Reading the interface between a minibinder and a DUF3617 protein

The target is a DUF3617 domain-containing protein from Alphaproteobacteria. The site considered here is built mostly from strands and loops, with short helical stretches, and mixes nonpolar side chains with polar and charged ones.

Target sequence: MFNMSRSTGLYFLLSCGGLLLTSQAHAFDLNGAWATGADQCSKIFVKKGDKISFAQFSEEFGRGFVVDGNDVRGKTERCTITSRKETGDTIDFQAACASEIMATSTNLRLKILDANSVSRIFTDPAFAGMELTFYRCSM

Starting binder, 87 residues: EINISTIPVTLEKAKRHIKDFEDKLSIFKVNAEEDDIDKLTLENREASFYYEFEGSDLWLDVKVFYDEDDELFMEVESPDAVSELFL

Every structure and binding change below is computed, and none is measured. Each mutant carries one or more swaps and is compared with the template, the best design so far. Target residues are always identified as such, and all others belong to the binder.

Does the D23V, I27L, F53I mutant bind less well than the starting template? Prediction: no, about as well. V23 in the first helix rests more closely against target E59, and loop residue L27 keeps the contact with target L132. The smaller I53 nearly loses target F127, which E84 now touches. These small shifts may offset one another, and the template stays.

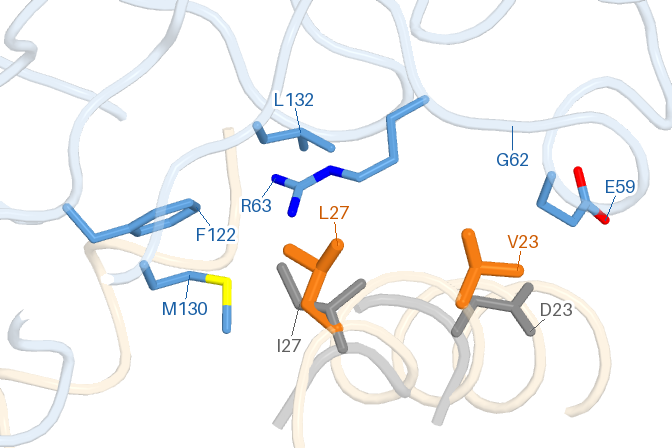
I27L and D23V near target E59 and L132, with old side chains gray, new ones orange and target residues blue. Here and below, any dashes link polar atoms that lie close in one sampled model; the text goes by what most predictions agree on, which may be fewer bonds.

Is there any binding benefit from E34P, D80Q and E84Q? Prediction: no benefit, no harm. Position 34 makes no lasting target contact, and Q80 only grazes target T104 and S105. In the second helix, Q84 gives up some contact with target F122 and T123 but keeps hydrogen bonds to target R120 and the T123 backbone, which may be enough.

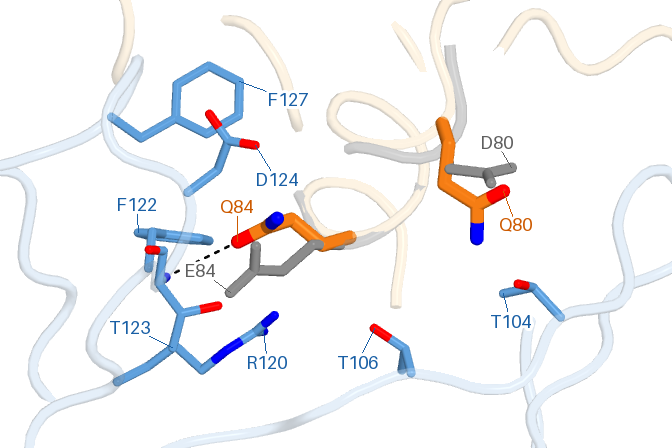
E84Q and D80Q with target T104, R120, F122 and T123.

Do F21Y, L85F and F86N compromise binding? Prediction: no, binding is intact. Position 21 still only brushes target I101. F85 trades leucine's contacts with target F122 and F127 for a backbone hydrogen bond to target R63. In the binder's tail, N86 hydrogen-bonds to target E77, which phenylalanine hardly reaches, so polar gains may balance nonpolar losses.

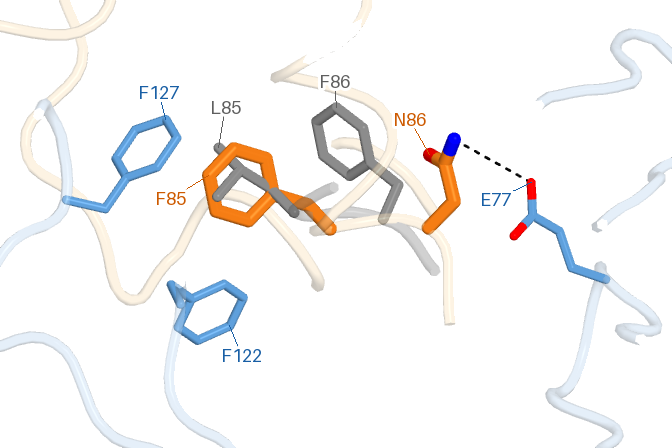
L85F and F86N with target E77, F122 and F127.

Is the D20T mutant a stronger binder than the template? Prediction: no, about equivalent. This first-helix swap removes a negative charge near target E77, which should ease repulsion. However, positions 20 and 24 both lose their hydrogen bonds to target T76, perhaps cancelling that relief.

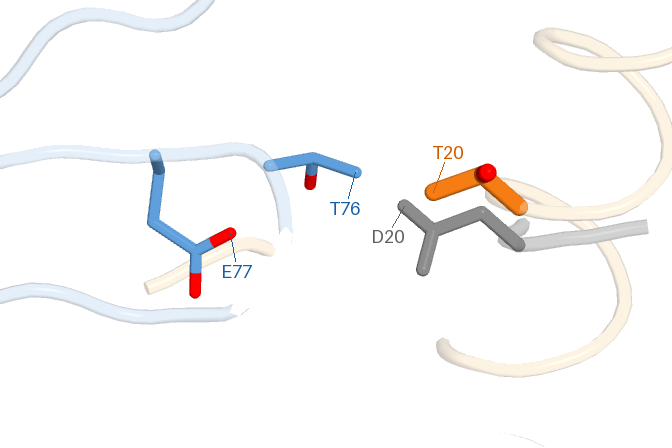
D20T beside target T76 and E77.

Does the F21M, L87H mutant bind less well than the template? Prediction: yes, less well. M21 settles against target I101. At the tail's tip, H87 keeps leucine's contact with target C97, reaches target T106 and forms a backbone hydrogen bond to target R120. These added contacts do not explain the loss. Histidine's polarity may be the cost, but neither swap is isolated.

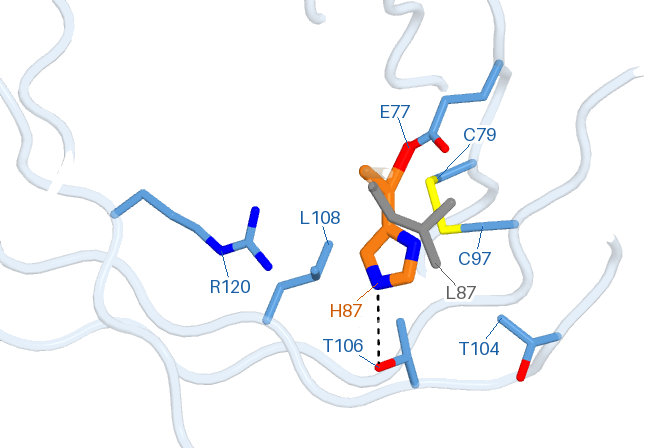
L87H among target C97, T106 and R120.

Is there any binding benefit from S78L? Prediction: yes, a benefit. Serine at this fifth-strand position has no stable partner on the target, whereas leucine reaches target M102. N3 and S5 also close in on that methionine. The longer, nonpolar side chain probably helps shield it from water. S78L is carried forward in the new template.

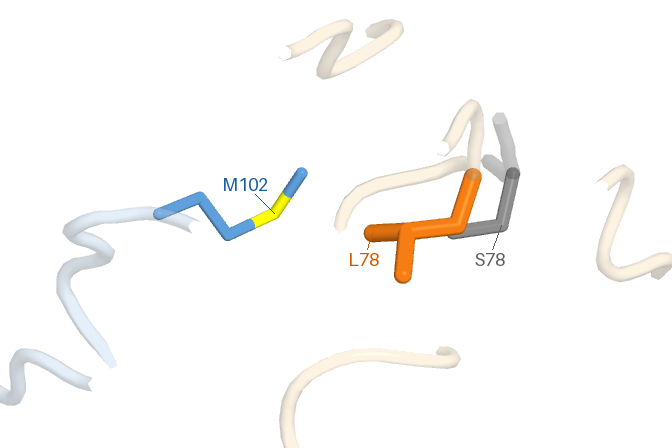
S78L beside target M102.

Does R16H compromise binding? Prediction: no, binding is intact. Neither arginine nor histidine at this first-helix position holds a contact with the target, which suggests that arginine's charge contributes little here.

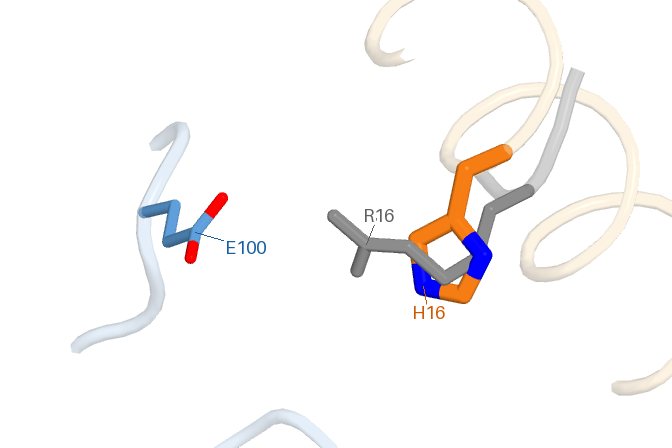
R16H shown with target E100.

Is the F53Y, F86L, L87Q mutant a stronger binder than the template? Prediction: no, far weaker. Y53 still meets target F127, and position 86 remains marginal. The largest change is at 87, where the current template's leucine nestles among target V72, C79 and L108, its backbone hydrogen-bonded to target R63 and R120. Glutamine loses all this, lying against target C97 and T106 and bonding to target T104 instead. Leaving that nonpolar pocket is the likeliest cost, though the other swaps may contribute.

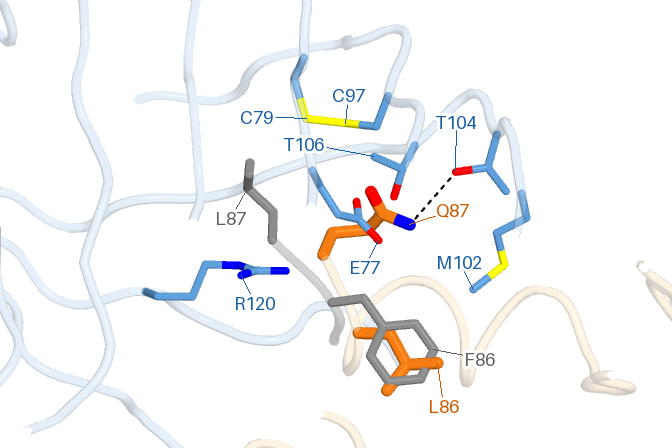
L87Q and F86L with target C79, C97, T104 and T106.

Does the I4A mutant bind less well than the template? Prediction: no, about as well. Both side chains at this first-strand position only skim target M102, so trimming isoleucine removes little from the interface.

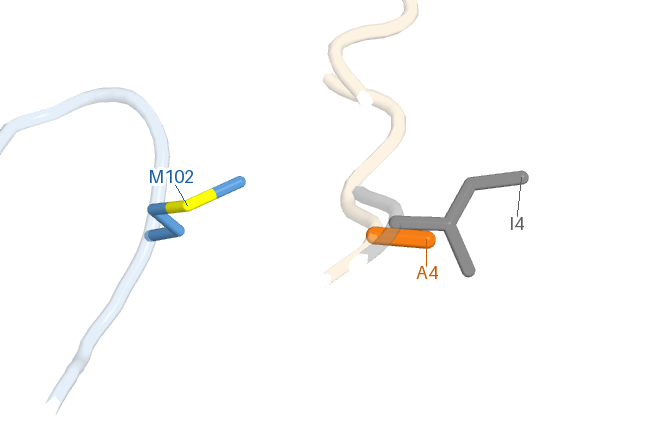
I4A near target M102.

Is there any binding benefit from S56N, L85K and F86Q? Prediction: none, they are a large liability. The mutant cannot be placed reliably on the target, so its contacts are unknown. In the template, S56 and F86 make only glancing contact, while L85 lies against target F122 and F127. Burying lysine's charge beside those rings could be costly, but this remains a guess.

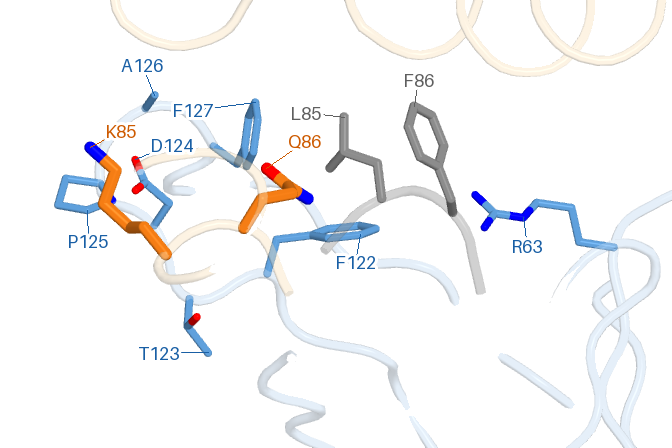
F86Q and L85K laid onto the template's pose, with target R63, F122 and F127.

Do A81L and L87A compromise binding? Prediction: yes, severely. Position 81 touches target D124 either way. A87 keeps the backbone hydrogen bond to target R120 but loses target R63, V72, C79 and L108, and N3, S5 and V76 slip away from target M102. Alanine is probably too small to anchor the tail, although A81L could share the blame.

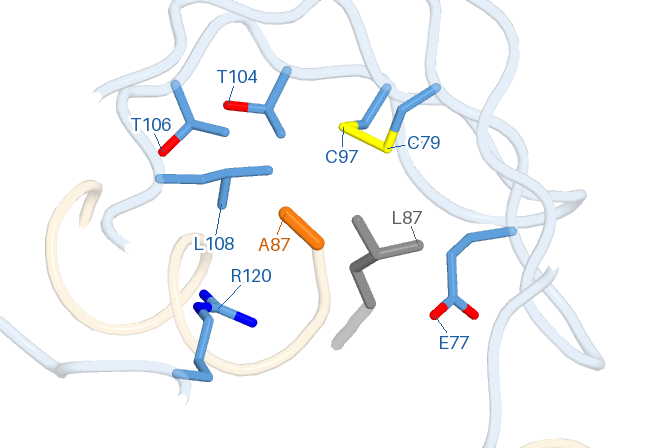
L87A with target C79, L108 and R120.

Is the E84L mutant a stronger binder than the template? Prediction: no, about equivalent. Leucine drops glutamate's hydrogen bonds to target T123 and D124 but lies against target F122 and F127, and the backbone bond to target R120 survives. Nonpolar contact apparently substitutes for polar bonds here.

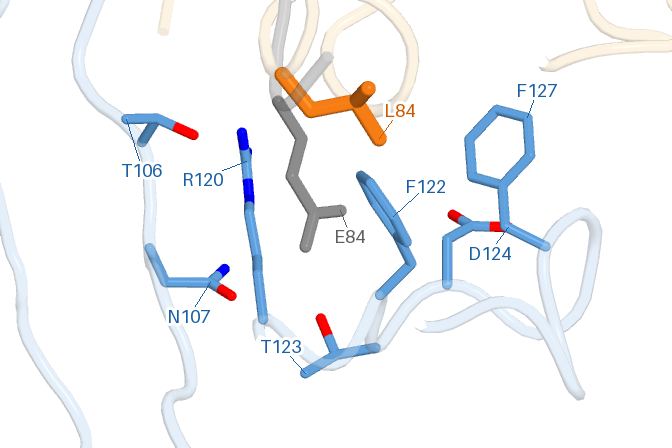
E84L with target R120, F122, T123 and F127.

Does the F86V, L87F mutant bind less well than the template? Prediction: no, about as well. V86 loses contacts that are faint to begin with. F87 leaves leucine's pocket but spreads across target E77, C97, A98, M102 and T104, keeping the backbone bond to target R120. A large, wholly nonpolar side chain seems able to find another seat.

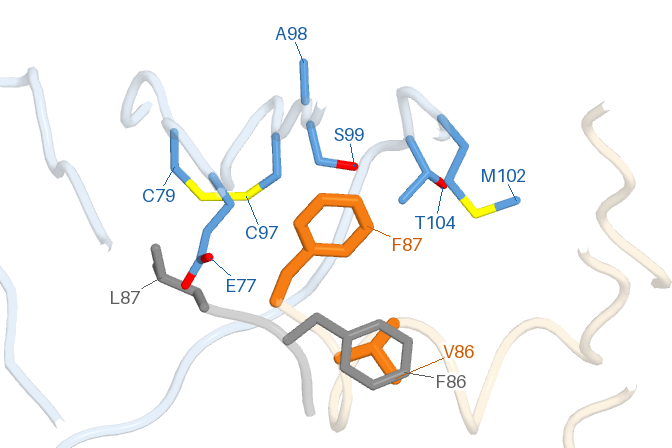
L87F and F86V with target E77, C97, A98, M102 and T104.

Is there any binding benefit from V76I? Prediction: none, it is a liability. Valine in the fifth strand touches target I101 and M102, while isoleucine keeps only the former. The extra carbon may disturb a close fit against this target loop.

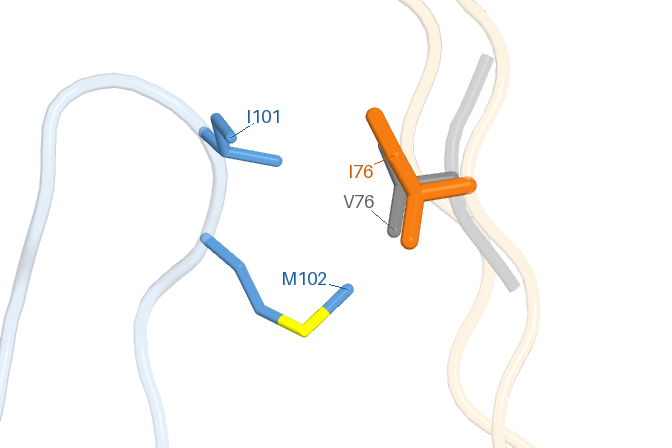
V76I beside target I101 and M102.

Do R16L and F86Q compromise binding? Prediction: no, they strengthen it. Position 16 stays out of contact. Where phenylalanine only brushes the surface, Q86 lies along target E77, hydrogen-bonds to target T104 and bonds through its backbone to target R120. An amide suits these polar neighbours and plausibly drives the gain, though it is not tested alone. Its success also makes F86Q a less likely culprit in the earlier mutant with S56N and L85K. R16L and F86Q join S78L in the template.

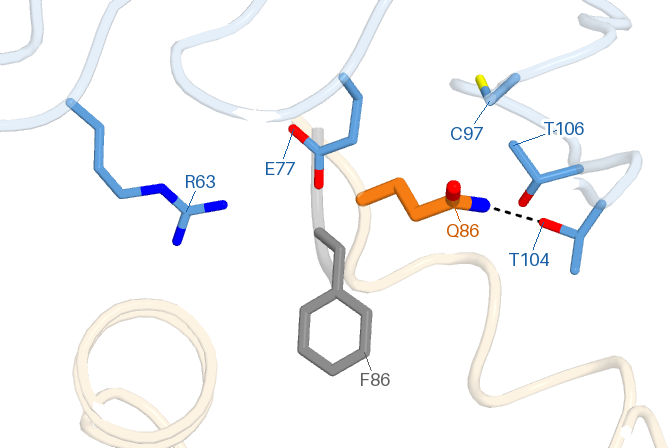
F86Q with target R63, E77 and T104.

Is the N3M, H17R, L87Y mutant a stronger binder than the template? Prediction: no, far weaker. No dependable bound arrangement emerges, so the cause is uncertain. Each swap alters an engaged residue: N3 touches target M102 and T104, H17 hydrogen-bonds to target E100, and L87 fills the nonpolar pocket, where tyrosine's hydroxyl may fit poorly.

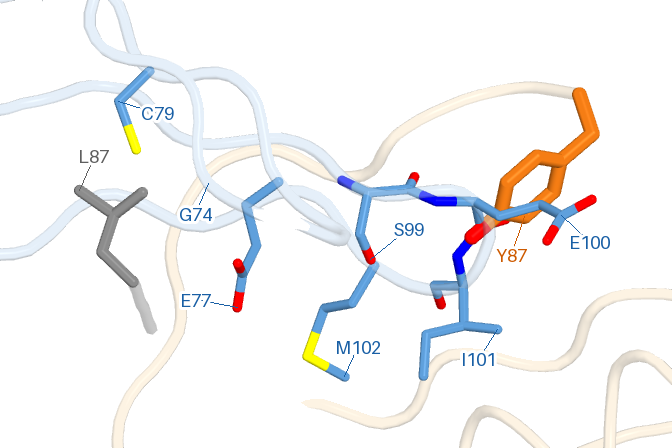
L87Y laid onto the template's pose, with target E77, C79 and M102.

Does the K24S mutant bind less well than the template? Prediction: yes, far less well. Lysine reaches from the first helix along target R63, hydrogen-bonds to target T76 and forms a salt bridge with target E77. Short, neutral serine offers only a hydrogen bond to target R63. The bond from K24 to target T76 also disappears in the D20T mutant without net harm, so the salt bridge and lysine's reach probably matter most.

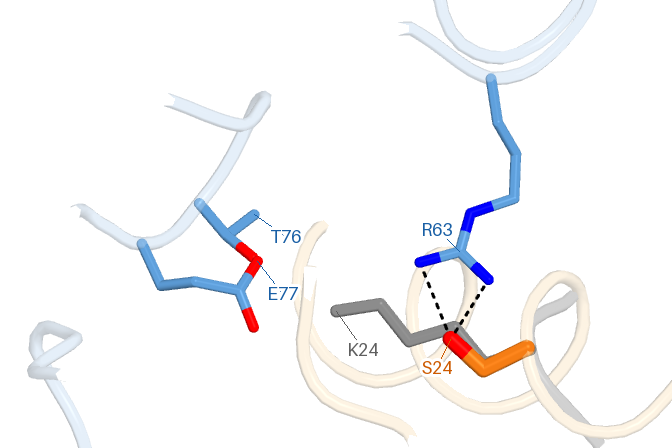
K24S with target R63, T76 and E77.

Is there any binding benefit from D23N, S56T and S83A? Prediction: yes, a benefit. Aspartate at 23 scarcely meets the like-charged target E59, whereas neutral asparagine rests against it and hydrogen-bonds to the backbone of target G62. T56 keeps the contact with target A126, and A83 loses serine's bonds to target S105 and T106. D23N looks the likeliest source of the gain, but it is not isolated. All three swaps are carried forward.

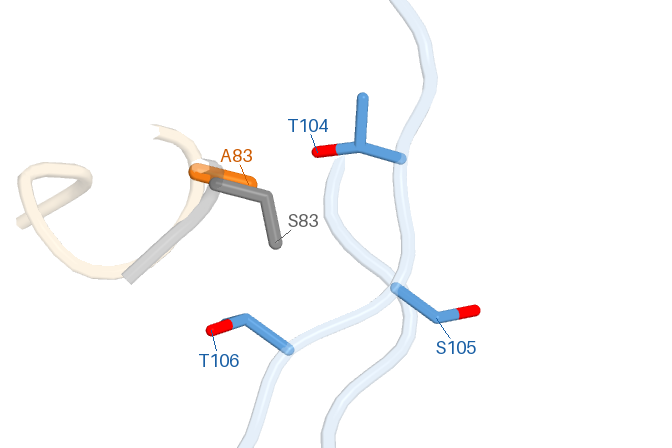
S83A beside target T104, S105 and T106.

The best design overall combines R16L, D23N, S56T, S78L, S83A and F86Q. It is predicted to bind far better than the start, with a confidently modelled interface.

Final sequence: EINISTIPVTLEKAKLHIKDFENKLSIFKVNAEEDDIDKLTLENREASFYYEFEGTDLWLDVKVFYDEDDELFMEVELPDAVAELQL

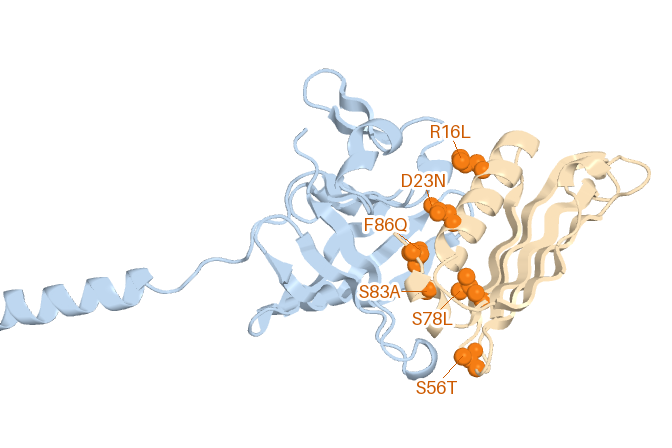
The final complex, with the target pale blue, the binder pale orange and side chains that differ from the start as orange spheres.

What does this target want from a binder? The predictions favor well-fitted nonpolar side chains against target M102, with leucine at 78 and valine at 76, and a long, positive lysine at 24 facing target E77. Single swaps support each of these. Combined swaps point to a sizeable nonpolar residue at 87, either leucine near target V72 and C79 or phenylalanine seated nearby, and to leucine or phenylalanine at 85. They also favor neutral amides on polar ground: glutamine at 86 by target E77 and T104, and asparagine at 23 by target E59 and G62.

In the final model, I27, F28, F53 and L58 cover the nonpolar patch around target F122 and F127, while K13 and H17 engage target E100, though none is probed alone. Positions 4, 16, 20 and 84 tolerate the swaps tried. The predictions argue against serine at 24 and extra bulk at 76 and, less certainly, against a positive charge at 85 or a side chain at 87 that is small or carries a polar group.